Engineer: The target is a thioredoxin domain-containing protein from Fusobacteriia, and the binder is a 92-residue minibinder.

Target sequence: MNLDKITQTIKCEEIVILFIKSRSCNVCTELLLKVEDVVEEEKIKFIDIYIEDNREVGSKYNVFTAPTIIMFAMGKEVYREGRFLRVSELKDKIYKYKKLLL

Starting design: VFEEAYELFEELLDSFIAGDEDFIEELFNADPDDPDFQEQIEIFGEITDGFDEEVFNLFVAENGLSAEQARALRRYLRLLQVLVAAYREANQ

Predicted complex (target, then binder):
Amino acid sequence: MNLDKITQTIKCEEIVILFIKSRSCNVCTELLLKVEDVVEEEKIKFIDIYIEDNREVGSKYNVFTAPTIIMFAMGKEVYREGRFLRVSELKDKIYKYKKLLL
Amino acid sequence: VFEEAYELFEELLDSFIAGDEDFIEELFNADPDDPDFQEQIEIFGEITDGFDEEVFNLFVAENGLSAEQARALRRYLRLLQVLVAAYREANQ
Repeated sequence: MNLDKITQTIKCEEIVILFIKSRSCNVCTELLLKVEDVVEEEKIKFIDIYIEDNREVGSKYNVFTAPTIIMFAMGKEVYREGRFLRVSELKDKIYKYKKLLL
Repeated sequence: VFEEAYELFEELLDSFIAGDEDFIEELFNADPDDPDFQEQIEIFGEITDGFDEEVFNLFVAENGLSAEQARALRRYLRLLQVLVAAYREANQ
């Protein structure tokens, strides 16, 4: 998925989670599974990319390390976390913005 | 509050009809420490906190908005709600 498609998805969807991972990232696989479970349960639009294949995306969203998880609401970045992401915090943020956008 | 909300709805509608998203993009990319932005977003917060679906529906009816126009206006209002929420989080 290229930058234009990613940018359009973020702009058009109410809530999007972008997961940026690296092939050299030890913890990315385990964290991805946890985040995938949350987005499937909450029915959130989800995009996962390798930073090595998507350097323009990394530059646009100021991503310097993997993993980086970014949540957008109405195209606005409202949450960002790295490898220490807690699922409960992600769920709380999703709940807040789902409630706001009802 | 009614007159301010009505004026905001008119401005958003004019931007949609003109195909001009500069107003929304300026708010989206604004410096949160800019005093002019802070004043503006606080006014938007008062409008969105007191948002009355009845006022919105009156505006739609009085101006004869198409379904497409009403959906665009509502989407812009949702974007403003998010901008206000994000601003308030940054200033807690």

How does the binder sit?

Analyst: Every structure and outcome here is a computed prediction, untested by experiment. Binder helix 5 supplies most of the contacts. Its V82 nestles among target A73, M74, K76, Y97 and L101, while its R75 and R78 hydrogen-bond to the target backbone and its E89 pairs with target K93 and K96. From binder helix 2, F28 rests on target G75 and K76, and E21 forms a salt bridge with target K11.

Engineer: Take F28Y with A86S. Binder F28 lies against target G75 and K76, and A86 only grazes target V78 and Y97. What happens?

Analyst: Predicted affinity increases, making this the current lead. Y28 keeps the ring contacts and adds a hydrogen bond to the backbone of target M74, while S86 meets target K76. Elsewhere, binder E89 gains a hydrogen bond to target Y97, and binder R75 loses target C12. Either substitution could be responsible.

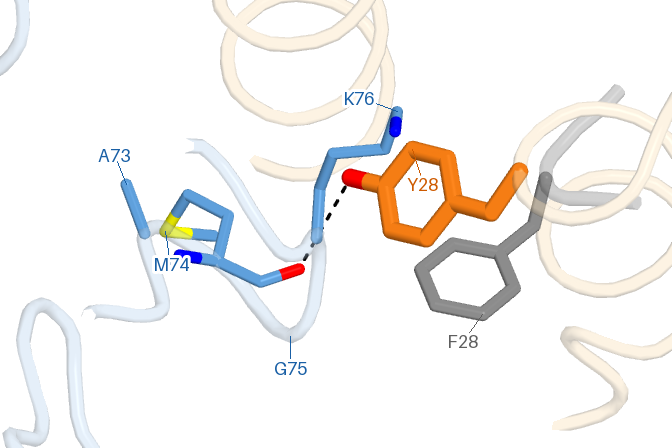
Binder F28Y beside target A73, M74, G75 and K76, with the old side chain gray, the new one orange and target residues blue. In every panel, a dashed line is a polar contact in that particular model; only those that persist from model to model count as bonds in the text.

Engineer: What about E21V, R75E and L79F? Binder E21 now just brushes target K11, while R75 and L79 lean on target M74.

Analyst: The combination is expected to hurt. V21 has no lasting contact, E75 hardly reaches target M74, and F79 still rests on it. Replacing a long, positive arginine with a shorter acid may be the cost, though it isn't isolated.

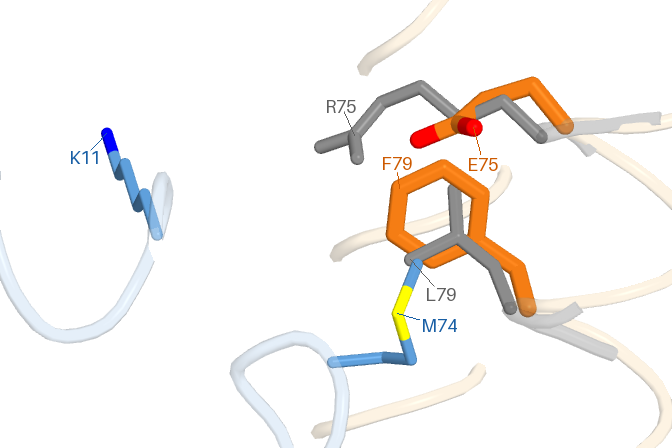
Binder R75E and L79F with target K11 and M74.

Engineer: Next come D22S, N63H and L79M. Of these binder positions, only 79 steadily touches the target, at M74.

Analyst: This is a far better predicted binder and becomes the current lead. M79 stays on target M74, S22 and H63 make no stable contact, and binder S86 leaves target K76. Flexible methionine may fit its neighbor better than branched leucine, but the contacts don't explain so large a gain.

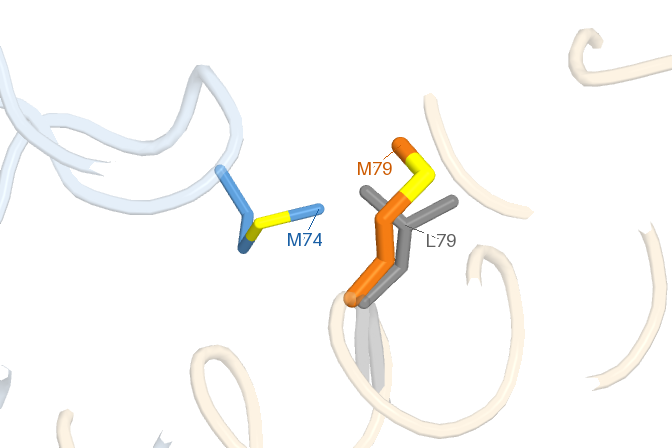
Binder L79M next to target M74.

Engineer: And V1S with Q81T? Binder V1 is off the interface, and Q81 lies against target L100.

Analyst: The predicted effect is positive, so both substitutions join the current lead. T81 holds the same contact, and S1 makes none. Threonine's methyl group could suit a leucine better than a polar amide does, although S1 may contribute too.

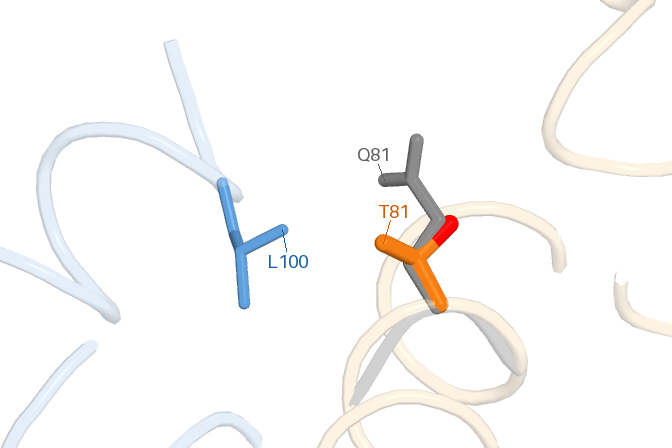
Binder Q81T next to target L100.

Engineer: Consider E21M, R78N and M79F. Binder E21 skims target K11, and M79 touches target M74. Binder R78 pairs with target E14, lies across M74 and L101, and hydrogen-bonds to the L101 backbone.

Analyst: That set is computed to be unfavorable. N78 keeps the packing and bonds to the backbone of target L102 instead, but the salt bridge is gone. M21 has no steady partner, and F79 stays on target M74. The missing charge pair is a plausible cause, amid several shifts in nearby packing.

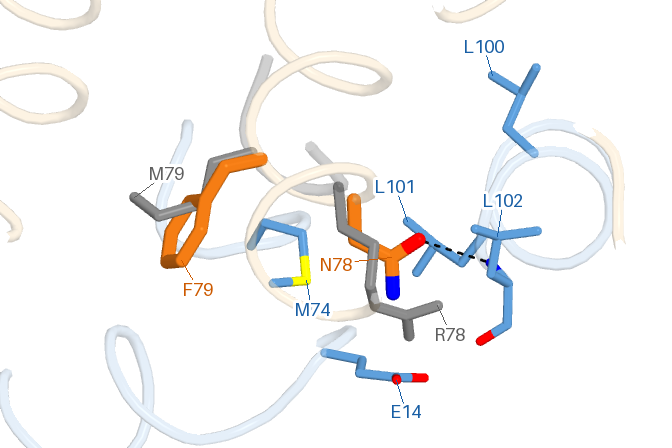
Binder R78N and M79F with target E14, M74, L100, L101 and L102.

Engineer: How do L12Q and A85V fare? Binder L12 has no target partner, and A85 only just reaches target K96, Y97 and L100.

Analyst: They are expected to help, and the variant becomes the current lead. V85 settles against target Y97 and L100, while Q12 stays off the interface. Binder E89 gains packing on target K96 and Y97 and a hydrogen bond to Y97, though binder V82 loses target L101. Valine probably fills hydrophobic space that alanine leaves open, but Q12's share is unknown.

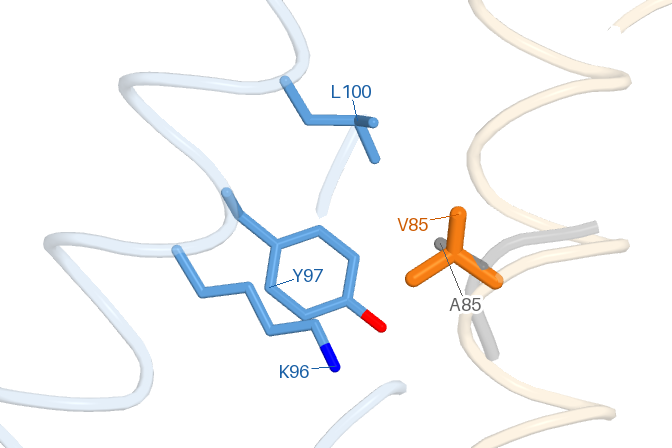
Binder A85V with target K96, Y97 and L100.

Engineer: Suppose we take I17R and T48V, in binder helices 1 and 3. Neither original residue holds a target contact.

Analyst: Predicted affinity decreases. Neither new residue engages the target, and the loss comes despite a new salt bridge from binder E25 to target K11. The contacts don't account for it.

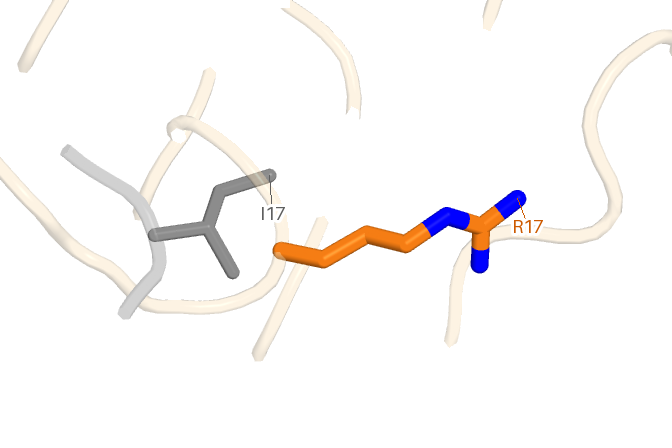
Binder I17R, with no target residue close enough to be drawn.

Engineer: What of E21V with Y28S? Binder E21 grazes target K11, while Y28 covers target G75 and K76 and bonds to the M74 backbone.

Analyst: The predicted effect is strongly negative. S28 scarcely reaches target K76, and V21 has no steady contact. Glycine leaves the target backbone exposed for a flat ring to lie on, so losing the ring is the likelier cause.

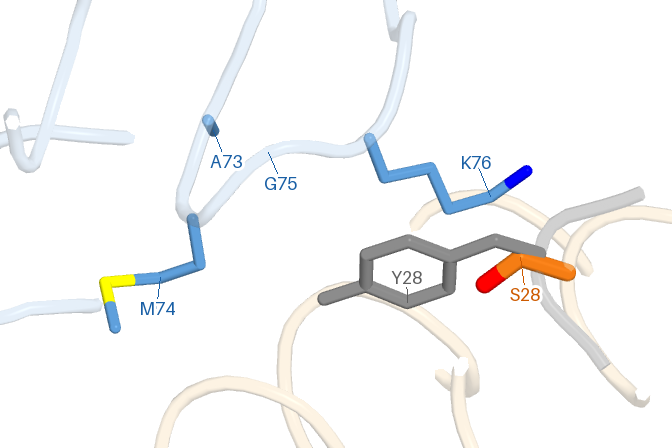
Binder Y28S with target A73, M74, G75 and K76.

Engineer: Then there's V82F with S86I. Binder V82 sits among target A73, M74, K76 and Y97, and S86 now rests on target V78.

Analyst: This is a much poorer predicted binder, with no reliable docked arrangement from which to read contacts. Both side chains grow on the same helix face, so crowding is a reasonable guess.

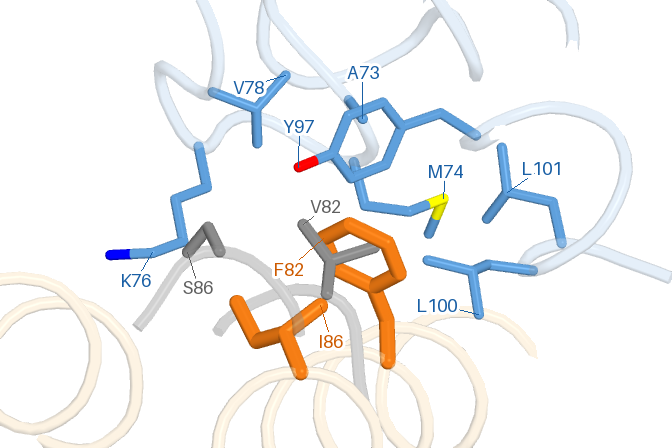
Binder V82F and S86I with target A73, M74, K76, V78, Y97, L100 and L101.

Engineer: How about S86L and E89Q? Binder S86 touches target V78. Binder E89 forms salt bridges with target K93 and K96, lies against K96 and Y97, and hydrogen-bonds to Y97.

Analyst: The pair is computed to be unfavorable. L86 reaches target K76 and V78, but Q89 is left with just a hydrogen bond to target K96, and binder V85 loses target Y97. The extra packing probably cannot repay the loss of an acid between lysines.

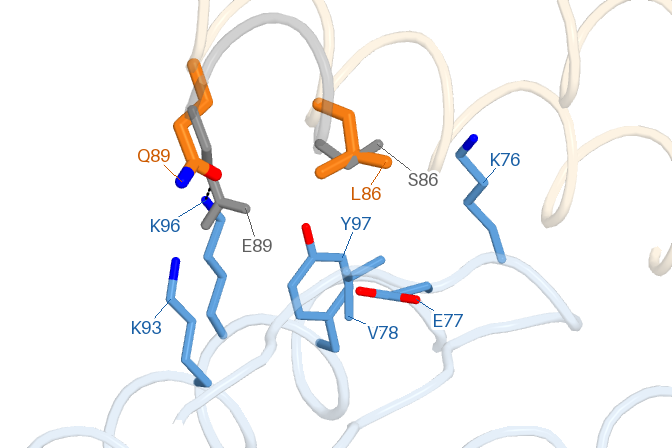
Binder E89Q and S86L with target K76, E77, V78, K93, K96 and Y97.

Engineer: Take D33N, L58R and A90Q, at binder positions with no steady hold on the target.

Analyst: They are expected to hurt. The replacements make no lasting contacts either, so the interface offers no explanation. An effect on the binder's own fold is possible.

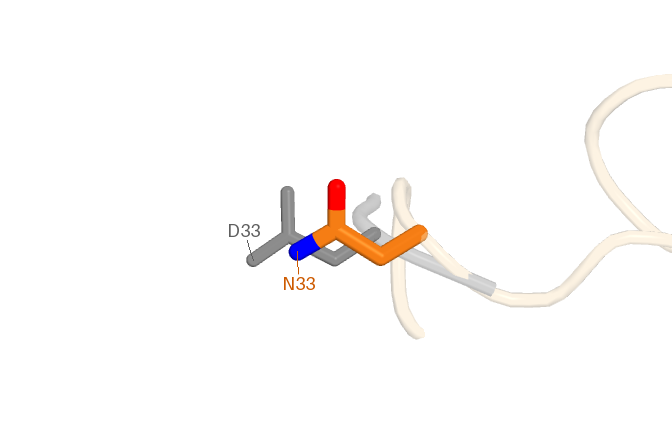
Binder D33N, with no target residue near enough to show.

Engineer: What do L83R and S86R do? Binder L83 leans on target K76, and S86 on target V78.

Analyst: Predicted affinity decreases sharply. R86 still touches target V78, but R83 loses its partner. Binder Y28 and R75 lose their bonds to the target backbone, although binder E25 picks up a salt bridge with target K76. Bulky positive groups near that lysine may push the binder out of position.

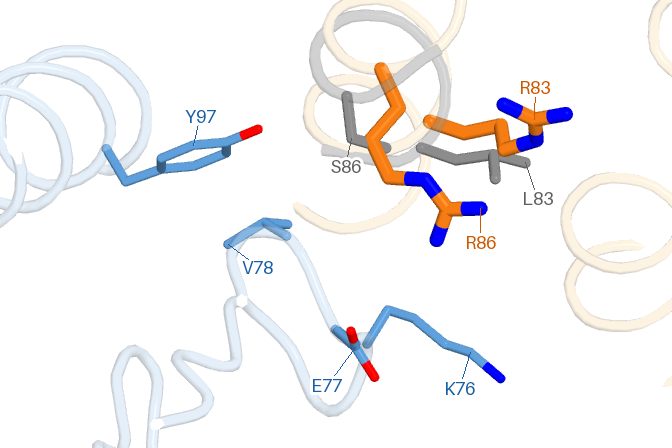
Binder S86R and L83R with target K76, E77, V78 and Y97.

Engineer: And M79D, S86T and E89P? Binder M79 contacts target M74, S86 contacts target V78, and E89 engages target K93, K96 and Y97.

Analyst: The predicted effect is heavily negative, and the binder's placement becomes uncertain. Aspartate puts a charge against a hydrophobic patch, threonine adds branching, and proline removes the acid while tending to disrupt helices. Any of these could matter.

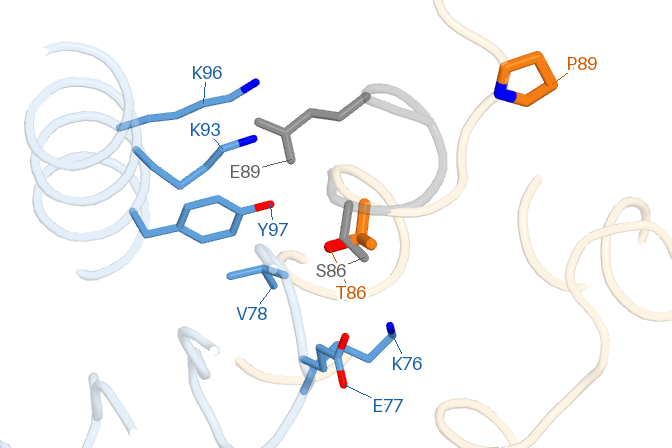
Binder E89P and S86T, laid onto the earlier design's pose, with target K76, E77, V78, K93, K96 and Y97.

Engineer: Consider L83Q with E89M. Binder L83 rests on target K76, while E89 pairs with target K93 and K96 and bonds to Y97.

Analyst: This variant is computed to be highly unfavorable, again without a trustworthy pose. Methionine cannot form salt bridges, and glutamine is a more polar cover for the lysine's carbon chain, so two supports may weaken together.

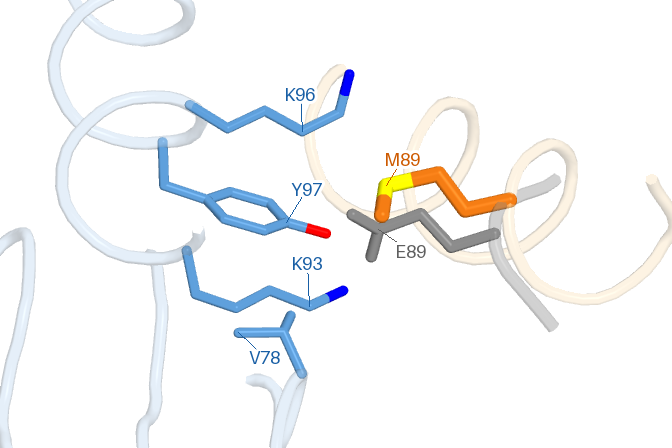
Binder E89M with target V78, K93, K96 and Y97.

Engineer: What about Y28F with Q38R? Binder Y28 has its ring on target G75 and K76 and its bond to the M74 backbone. Binder Q38 has no target partner.

Analyst: Predicted affinity is essentially unchanged, and the current lead stays. F28 keeps the packing without the hydrogen bond, and R38 makes no contact. Unless R38 offsets a loss, the ring seems to matter more than the hydroxyl.

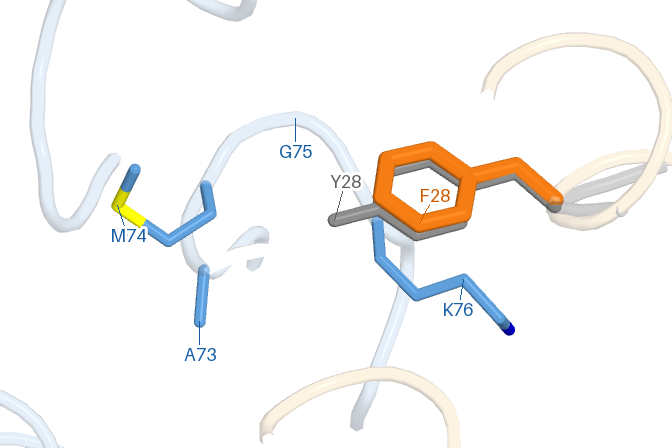
Binder Y28F with target A73, M74, G75 and K76.

Engineer: Next are E21T and S86A. Binder E21 brushes target K11, and S86 sits against target V78.

Analyst: The result is a poorer predicted binder. T21 still brushes target K11, which gains a salt bridge from binder E25, while A86 only skims target K76, V78 and Y97. Serine may fill this spot better, which would fit the earlier gain with A86S, but neither variant changes it alone.

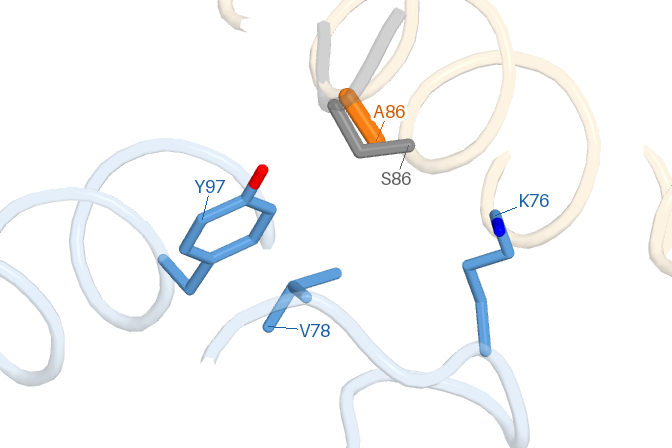
Binder S86A with target K76, V78 and Y97.

Engineer: How do R75N and L83Y compare? Binder R75 hydrogen-bonds to the backbone of target K11, and L83 touches target K76.

Analyst: They are expected to hurt considerably. N75 loses that bond and merely grazes target M74, while Y83 stays on target K76, joined by binder S86. Asparagine is probably too short to bridge the gap, and tyrosine's bulk may add to the cost.

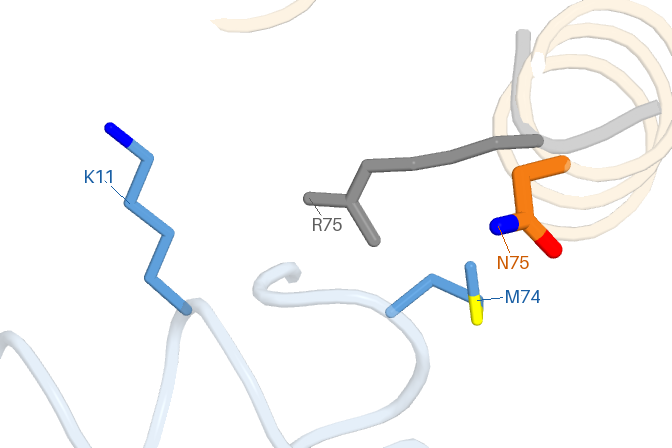
Binder R75N with target K11 and M74.

Engineer: What about V82I and V85I? Binder V82 contacts target A73, M74, K76 and Y97, and V85 contacts target Y97 and L100.

Analyst: The predicted effect is negative. I82 extends to target L100 and L101, but I85 loses target Y97. Binder T81 comes off target L100, and binder E89 stops packing on target Y97. Even one extra carbon at each position may wedge the helix away from its other contacts.

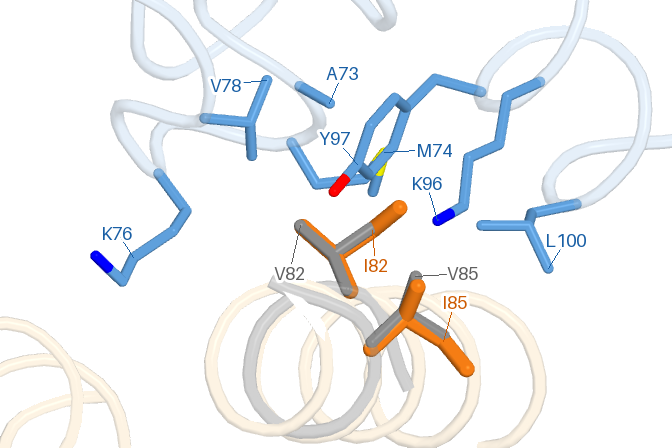
Binder V82I and V85I with target A73, M74, K76, V78, K96, Y97 and L100.

Engineer: And Y28K with R78H? Binder Y28 covers target G75 and K76 and bonds to the M74 backbone. Binder R78 pairs with target E14, rests on M74 and L101, and bonds to the L101 backbone.

Analyst: Predicted affinity decreases steeply. K28 keeps the backbone bond but loses the ring's packing, while H78 keeps its packing but loses both polar links. Both losses probably count, echoing the variants with S28 and N78.

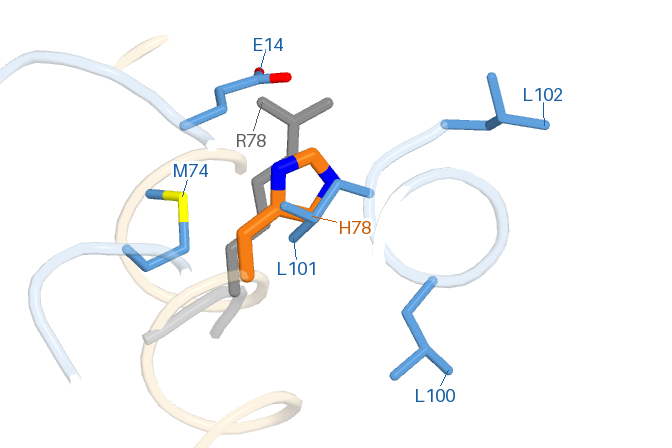
Binder R78H with target E14, M74, L100, L101 and L102.

Engineer: Which design comes out best overall?

Analyst: It is the current lead, carrying V1S, L12Q, D22S, F28Y, N63H, L79M, Q81T, A85V and A86S. It is a far better predicted binder than the start, and its interface is modelled with confidence.

Final design: SFEEAYELFEEQLDSFIAGDESFIEELYNADPDDPDFQEQIEIFGEITDGFDEEVFNLFVAEHGLSAEQARALRRYLRMLTVLVVSYREANQ

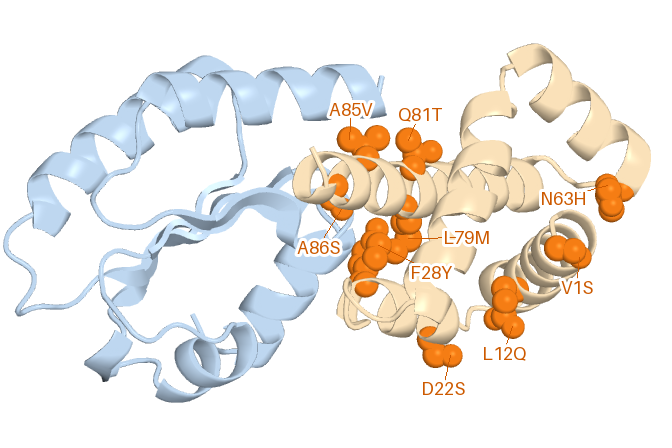
The whole final complex, with the target pale blue, the binder pale orange and side chains that differ from the start as orange spheres.

Engineer: So what does this target want from a binder?

Analyst: The predictions favor a closely fitted helix with compact side chains at its center: binder V82 among target A73, M74, K76 and Y97, V85 on target Y97 and L100, T81 on target L100, and S86 on target V78. Around them, they favor hydrophobic M79 on target M74 and L83 on target K76, plus an aromatic ring at binder position 28 over target G75 and K76.

Charged residues appear to secure the ends, with binder R75 reaching the backbone of target K11, R78 pairing with target E14, and E89 facing target K93 and K96. The predictions disfavor enlarging binder positions 82, 85 and 86, placing positive charge beside target K76, and removing the ring, the arginines or that acid. Because every variant combines substitutions, each single-position preference remains an inference.